Biochemist: What is the target, and where does the binder sit?

Structural biologist: It is a YolD-like protein from Virgibacillus. The site covers a helical surface and neighbouring strands and loops, which a 66-residue minibinder meets with two helices. The structures and changes in binding are all computed, with nothing measured at the bench.

Biochemist: The target sequence is: MSKDRGTIKWASLMLPEHVKLLQDMWRDDYRMSRPVLDSQETEMLNAQILEAFEYKSAISVSIYSDGTVINRLGIITKLDSQTNNVILQLTDSTQITIAFDDILSITIR

The starting binder, our first reference, is: QNEEEEEDEMILQYLIWTIARSIARFIEDEGKLSEEERRRDLFDIALSIRRLIRFLERRAAREAQQ

Backbone model:
């Protein structure tokens, strides 16, 4: 897409060529920001979350947060499937809530 | 005891949620899946269902021992 037509460029987010440009930009951001898990990775993660909860294992959780990946150490104390969250109790006894979709991987220690 | 029952309920709801999500994902990907990807996704759904069945069997076995 070359230059937008001057009369509509600020209001043109819904034009097909601008939608495609935005979609292409969003795809580039995804390659650089949020990993997408395939079905096998998702099933494995779901099984690991359950195992960690059942055995109260100390885990390291990789979490997608605000365009970055952060790690937290703790124990899963609750699975809240109505709100789609886990509750992770950290080593200092504080608790954090993590959406299921923000969990990228866990390592059971 | 009551804590065990509460944890069993959380596990049950989680297992049901994982099955529902795997099915929803399979439906959303309709038309985008190769034959190999379809087989893999169906196998993953079957694994999640098997996990639920095994949980129910463990729960039933504990009840029989009480």
């Amino acid at each position: 897409m070359s230059k937008d037509r001057g009369t509509i460029k600020w209001a043109s987010l819904m034009l097909p060529e601008h939608v495609k440009l935005l979609q292409d930009m969003w795809r580039d951001d995804y390659r650089m920001s949020r990993p997408v898990l395939d079905s096998q990775e998702t099933e494995m993660l779901n099984a690991q979350i359950l195992e960690a909860f059942e055995y109260k294992s100390a885990i390291s959780v990789s979490i997608y947060s605000d365009g970055t990946v952060i790690n937290r150490l703790g124990i899963i104390t609750k699975l809240d499937s109505q709100t789609n969250n886990v509750i992770l109790q950290l080593t200092d006894s504080t608790q954090i809530t993590i959406a299921f979709d923000d969990i990228l991987s866990i390592t059971i220690r | 005891q009551n804590e065990e029952e509460e944890e069993d309920e959380m596990i049950l709801q989680y297992l049901i949620w994982t099955i529902a999500r795997s099915i929803a994902r399979f439906i959303e990907d309709e038309g985008k899946l190769s034959e190999e990807e379809r087989r893999r996704d169906l196998f993953d759904i079957a694994l999640s269902i098997r996990r639920l069945i095994r949980f129910l069997e463990r729960r039933a076995a504990r009840e029989a021992q009480q």

The first round swaps binder Ile11 to Leu and Arg40 to Ala. Ile11 rests against target Leu50, Phe53 and Glu54, and Arg40 against target Gln40. Would this tighten or loosen the grip?

Structural biologist: Loosen it greatly, the predictions say. No reliable bound arrangement emerges, and this pair alone cannot show which swap is responsible.

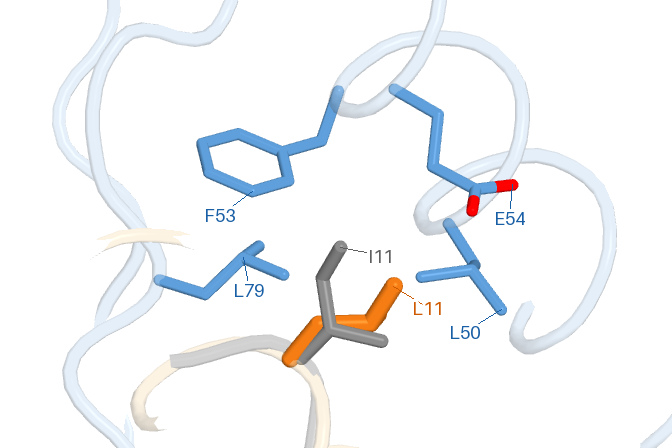
Ile11 to Leu, overlaid on the reference pose, with the old side chain gray, the new one orange, and target Leu50, Phe53, Glu54 and Leu79 blue. Throughout, dashed lines are the polar contacts of just the one model drawn; the text counts only contacts that most of the models share.

Biochemist: Would binder Ile11 to Leu alone, at that same patch, disrupt binding?

Structural biologist: Yes, predicted binding is severely disrupted, again without a dependable pose. Leucine is similarly hydrophobic but branches farther from the backbone, so shape probably matters here. The starting binder remains the reference.

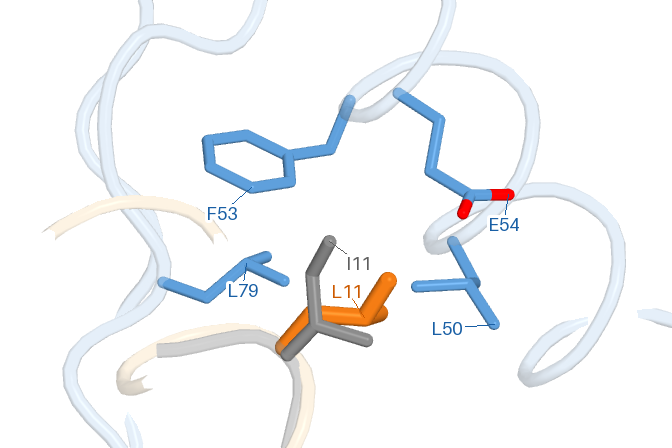
Ile11 to Leu, overlaid on the reference pose beside target Leu50, Phe53, Glu54 and Leu79.

Biochemist: Binder Arg25 hydrogen-bonds to target Thr42 and the backbone of Leu37 and Asp38, while binder Arg40 contacts target Gln40. Judge Arg25 to Trp with Arg40 to Asn: does binding drop?

Structural biologist: Yes, it is predicted to drop. The tryptophan only leans on target Asp38, and the asparagine just grazes Gln40. Losing arginine's hydrogen bonds is a plausible cause, though neither swap is isolated.

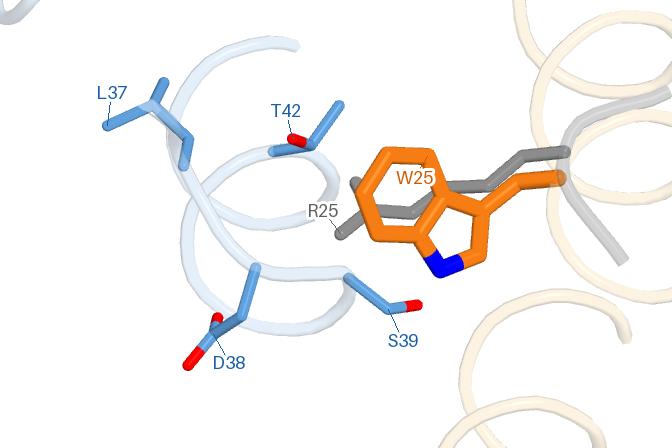
Arg25 to Trp, with target Leu37, Asp38, Ser39 and Thr42.

Biochemist: In the binder's first helix, Met10 lies against target Phe53 and Lys78, and Gln13 skims target Ser81 and Gln82. What's the outcome of Met10 to Gln with Gln13 to Glu?

Structural biologist: A large predicted improvement, making this the new reference. Gln10 keeps methionine's contacts and adds a hydrogen bond to the backbone of target Leu79, while Glu13 stays peripheral. An amide can pair with exposed backbone far better than methionine, which may explain the gain, but either swap could contribute.

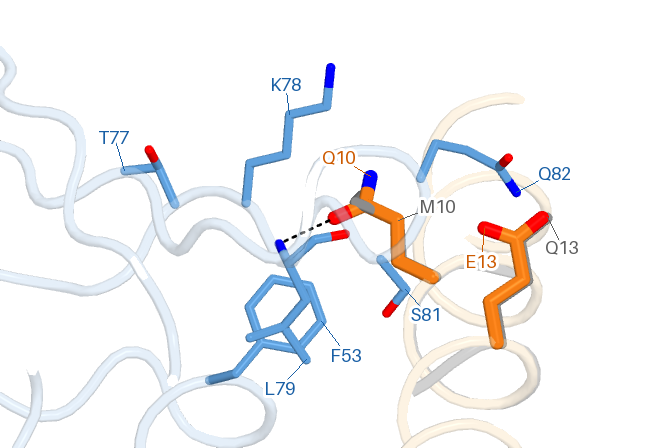
Met10 to Gln and Gln13 to Glu, with target Phe53, Lys78, Leu79, Ser81 and Gln82.

Biochemist: Binder Ser22 has no consistent partner, and Arg58 forms a salt bridge with target Glu54. Should I expect Ser22 to Asp with Arg58 to Gln to leave binding intact, or change it?

Structural biologist: Expect a change, much for the worse. Asp22 sits near the like charge of target Glu43, the salt bridge disappears, and binder Tyr14 loses its hydrogen bond to the backbone of target Asn46. Both swaps make the binder more negative beside acidic residues, so both may hurt.

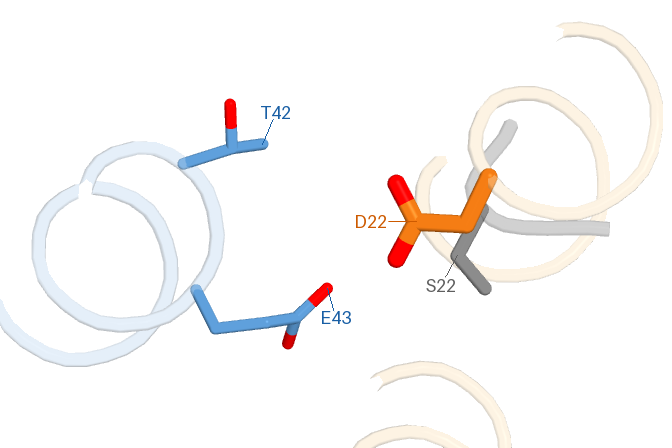
Ser22 to Asp, with target Thr42 and Glu43.

Biochemist: Binder Arg25 still bonds to target Leu37, Asp38 and Thr42, while Arg40 now only brushes target Gln40. Would Arg25 to Glu with Arg40 to Met tighten or loosen the grip?

Structural biologist: Loosen it, as modelled. The methionine settles against target Gln40, but the glutamate finds no lasting contact. It cannot donate hydrogen bonds to backbone carbonyls as arginine does, a likely cost, although the swap at binder position 40 again clouds the attribution.

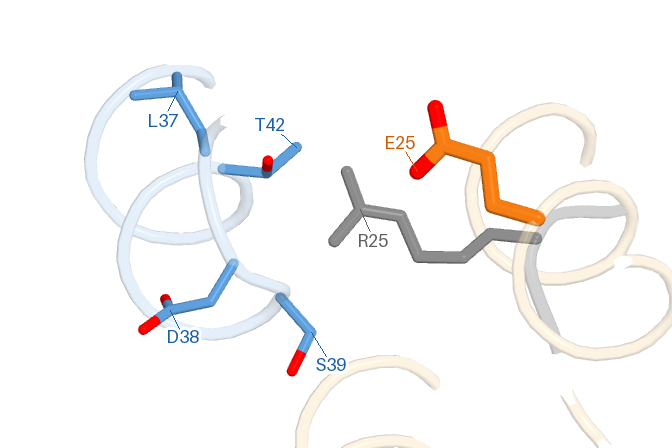
Arg25 to Glu, with target Leu37, Asp38, Ser39 and Thr42.

Biochemist: Asp44, in the binder's second helix, hydrogen-bonds to target Ser39 and the Gln40 backbone, and touches Glu43. Would Asp44 to Lys disrupt binding?

Structural biologist: Yes, predicted binding weakens. Lysine contacts target Gln40 and Glu43 but loses the hydrogen bonds and all contact with Ser39. Offering Glu43 an opposite charge apparently does not compensate.

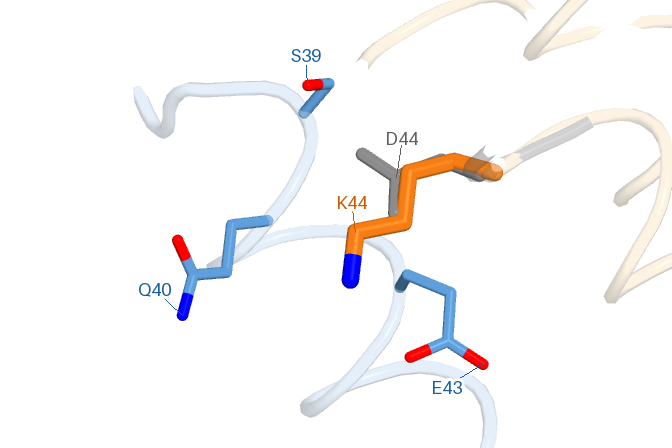
Asp44 to Lys, with target Ser39, Gln40 and Glu43.

Biochemist: Binder Glu7 touches target Phe53 and pairs with Lys56. Binder Tyr14 nestles among target Ile49, Leu50, Leu79 and Phe100, hydrogen-bonding to Asn46. Does binding drop with Glu7 to Ser and Tyr14 to Gly?

Structural biologist: Yes, it drops steeply in the prediction, and the binder cannot be placed reliably. Removing the ring probably empties a hydrophobic pocket, and glycine can destabilize helices, but shortening Glu7 may also matter.

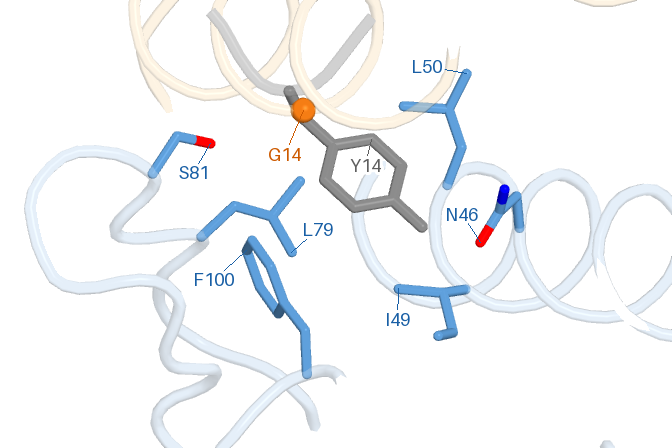
Tyr14 to Gly, overlaid on the reference pose among target Asn46, Ile49, Leu50, Leu79, Ser81 and Phe100.

Biochemist: Binder Asp41 grazes target Ser39, and binder Asp44 bonds to Ser39 and Gln40. What comes of Asp41 to Glu with Asp44 to Tyr?

Structural biologist: No meaningful predicted shift, so the reference stands. Glu41 remains marginal, while Tyr44 lies across target Ser39, Gln40 and Glu43 without hydrogen bonds. Those bonds may be dispensable, or packing may replace them.

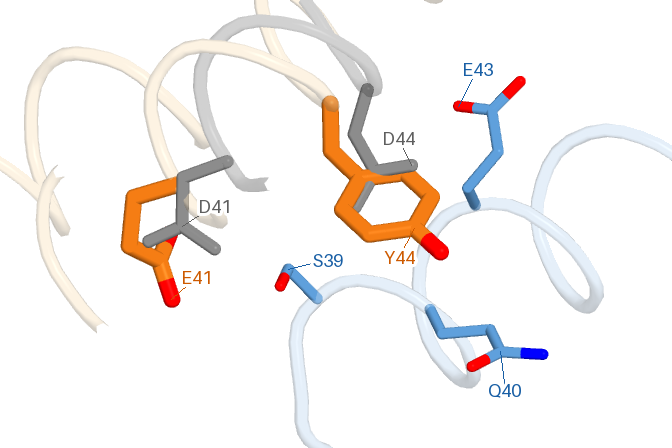
Asp44 to Tyr and Asp41 to Glu, with target Ser39, Gln40 and Glu43.

Biochemist: Binder Ile11 still meets target Leu50, Phe53 and Glu54. Should Ile11 to Glu leave binding intact, or change it?

Structural biologist: Change it, with a large predicted loss and no trustworthy pose. A carboxylate likely suits neither the hydrophobic residues nor target Glu54. Since leucine also fares badly, this spot seems to select for shape as well.

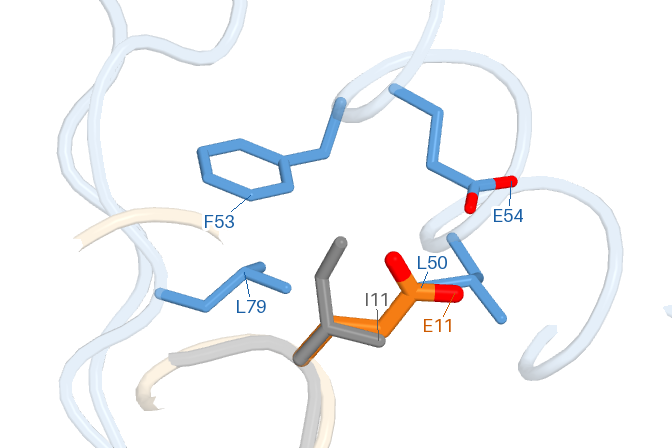
Ile11 to Glu, overlaid on the reference pose beside target Leu50, Phe53, Glu54 and Leu79.

Biochemist: Binder Arg51 forms a salt bridge with target Glu43 and runs along Ala47 and Leu50. Would Arg51 to Val tighten or loosen the grip?

Structural biologist: Loosen it sharply, by prediction, leaving the pose uncertain. Valine has neither the charge nor the reach, so it presumably gives up the salt bridge and much of the packing.

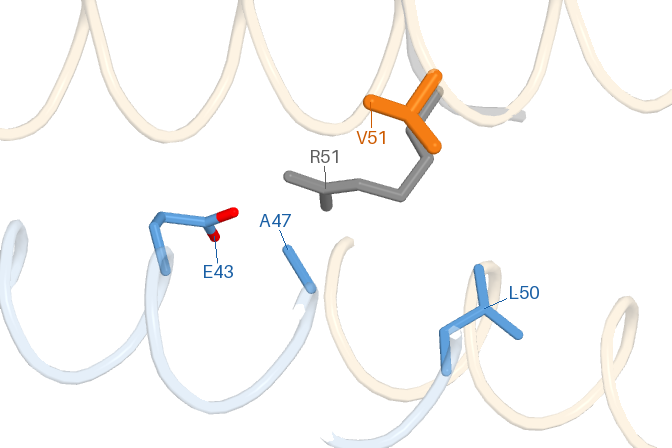
Arg51 to Val, overlaid on the reference pose beside target Glu43, Ala47 and Leu50.

Biochemist: Binder Glu13 only skims target Ser81 and Gln82. Would Glu13 to Met disrupt binding?

Structural biologist: Yes, computed binding declines. Methionine just brushes target Ser81, and binder Tyr14 loses its bond to the target Asn46 backbone. That bond also vanishes in the tolerated Tyr44 variant, so the contacts do not really explain this result.

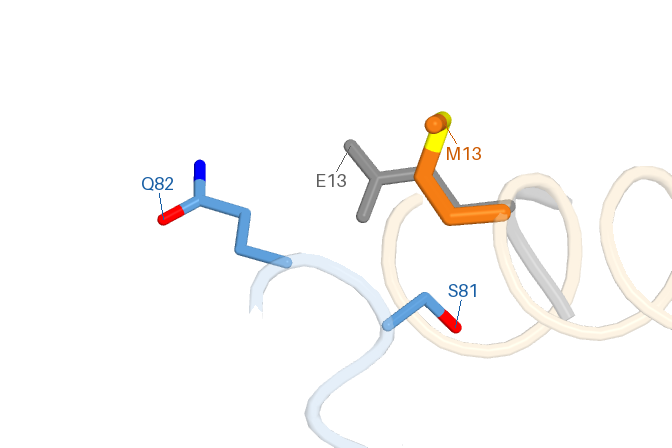
Glu13 to Met, with target Ser81 and Gln82.

Biochemist: Binder Trp17 hydrogen-bonds to target Asn84 and presses against it and Phe100. Judge Trp17 to Thr: does binding drop?

Structural biologist: No, it is predicted to climb, and this becomes the reference. Threonine hardly reaches target Ser81 and Asn84, but binder Tyr14 gains packing with target Asn46, and binder Arg25 with target Asp38. Perhaps removing the bulky ring lets the helix seat better.

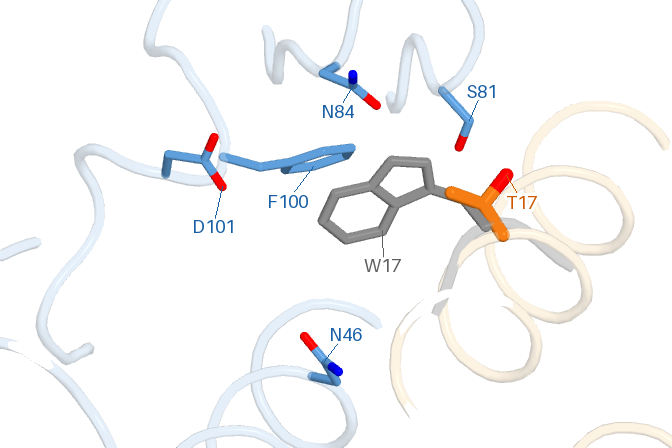
Trp17 to Thr, with target Asn46, Ser81, Asn84, Phe100 and Asp101.

Biochemist: Binder Leu15 rests on target Leu50. What's the binding outcome of Leu15 to Ala?

Structural biologist: A large predicted reduction, with no convincing placement of the binder. Alanine is probably too short to cover target Leu50, around which binder Ile11, Tyr14 and Arg51 also gather.

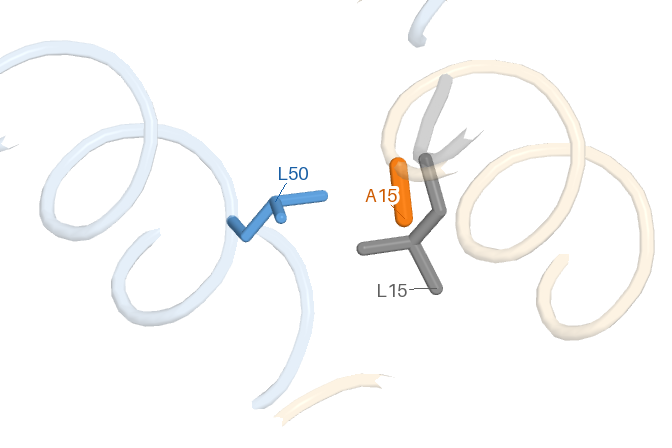
Leu15 to Ala, overlaid on the reference pose beside target Leu50.

Biochemist: Binder Phe43 makes no regular target contact, and binder Leu47 touches target Glu43. Should I expect Phe43 to Glu with Leu47 to Lys to leave binding intact, or change it?

Structural biologist: Expect it intact, with neither swap carried forward. The new glutamate stays off the target, and the lysine lies against target Glu43 without a salt bridge. Essentially unchanged contacts probably account for that.

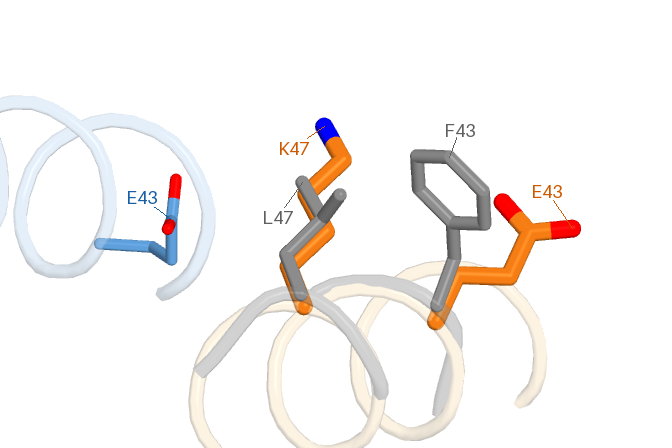
Leu47 to Lys and Phe43 to Glu, with target Glu43.

Biochemist: Binder Arg21 now hydrogen-bonds to target Asn84. Would Arg21 to Lys tighten or loosen the grip?

Structural biologist: Neither, likely, going by the prediction. Lysine keeps that bond, suggesting either long, positive donor serves. The reference retains arginine.

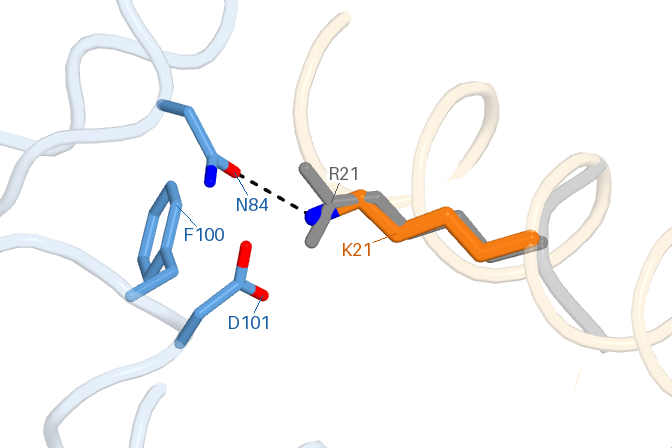
Arg21 to Lys, with target Asn84, Phe100 and Asp101.

Biochemist: Binder Asp44 bonds to target Ser39 and Gln40, and both it and binder Leu47 touch target Glu43. Would Asp44 to Ala with Leu47 to Lys disrupt binding?

Structural biologist: No, modelled binding looks undisturbed, and the reference stays. Alanine contacts target Ser39 and Glu43, and lysine contacts Glu43. Aspartate's hydrogen bonds thus seem optional. Alanine and tyrosine at binder position 44 both keep touching target Ser39, whereas lysine there does not, which may be the distinction.

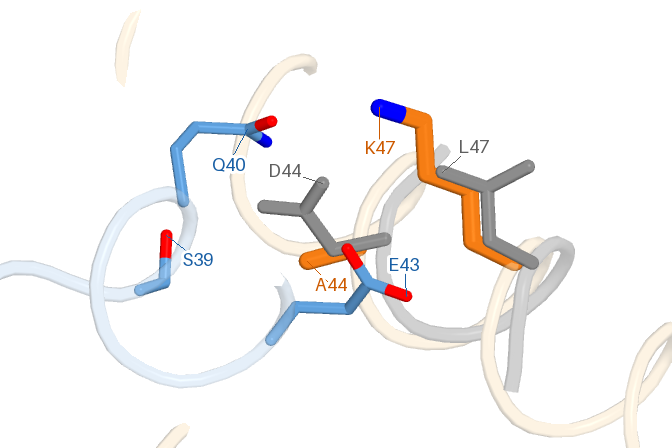
Asp44 to Ala and Leu47 to Lys, with target Ser39, Gln40 and Glu43.

Biochemist: Which design comes out best overall?

Structural biologist: The one carrying Met10 to Gln, Gln13 to Glu and Trp17 to Thr. It is predicted to bind far better than the start, with a confidently modelled interface.

Its sequence is: QNEEEEEDEQILEYLITTIARSIARFIEDEGKLSEEERRRDLFDIALSIRRLIRFLERRAAREAQQ

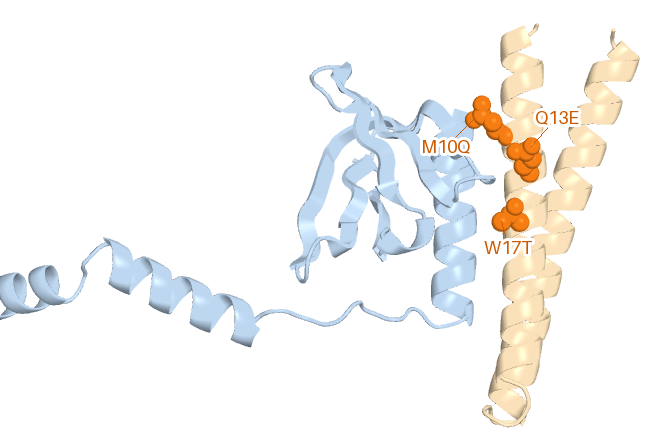
The final complex, with the target pale blue, the binder pale orange, and side chains that differ from the start as orange spheres.

Biochemist: So what does this target want from a binder?

Structural biologist: The predictions favor a closely fitted hydrophobic centre around target Leu50. On the binder, that means isoleucine at 11, leucine's bulk at 15 and probably tyrosine at 14. Around it, they favor binder Arg51 reaching target Glu43. Paired swaps also point, less certainly, to binder Arg25 bonding to the target backbone, Arg58 meeting target Glu54, and Gln10 bonding to the backbone of target Leu79.

At the binder's edges, they prefer glutamate over methionine at 13 and small threonine over tryptophan at 17, while positions 21, 41, 43, 44 and 47 allow some variety. They argue against reshaping or shrinking the hydrophobic centre, putting lysine at 44, or making the binder more negative where positions 22, 51 and 58 face the target's glutamates.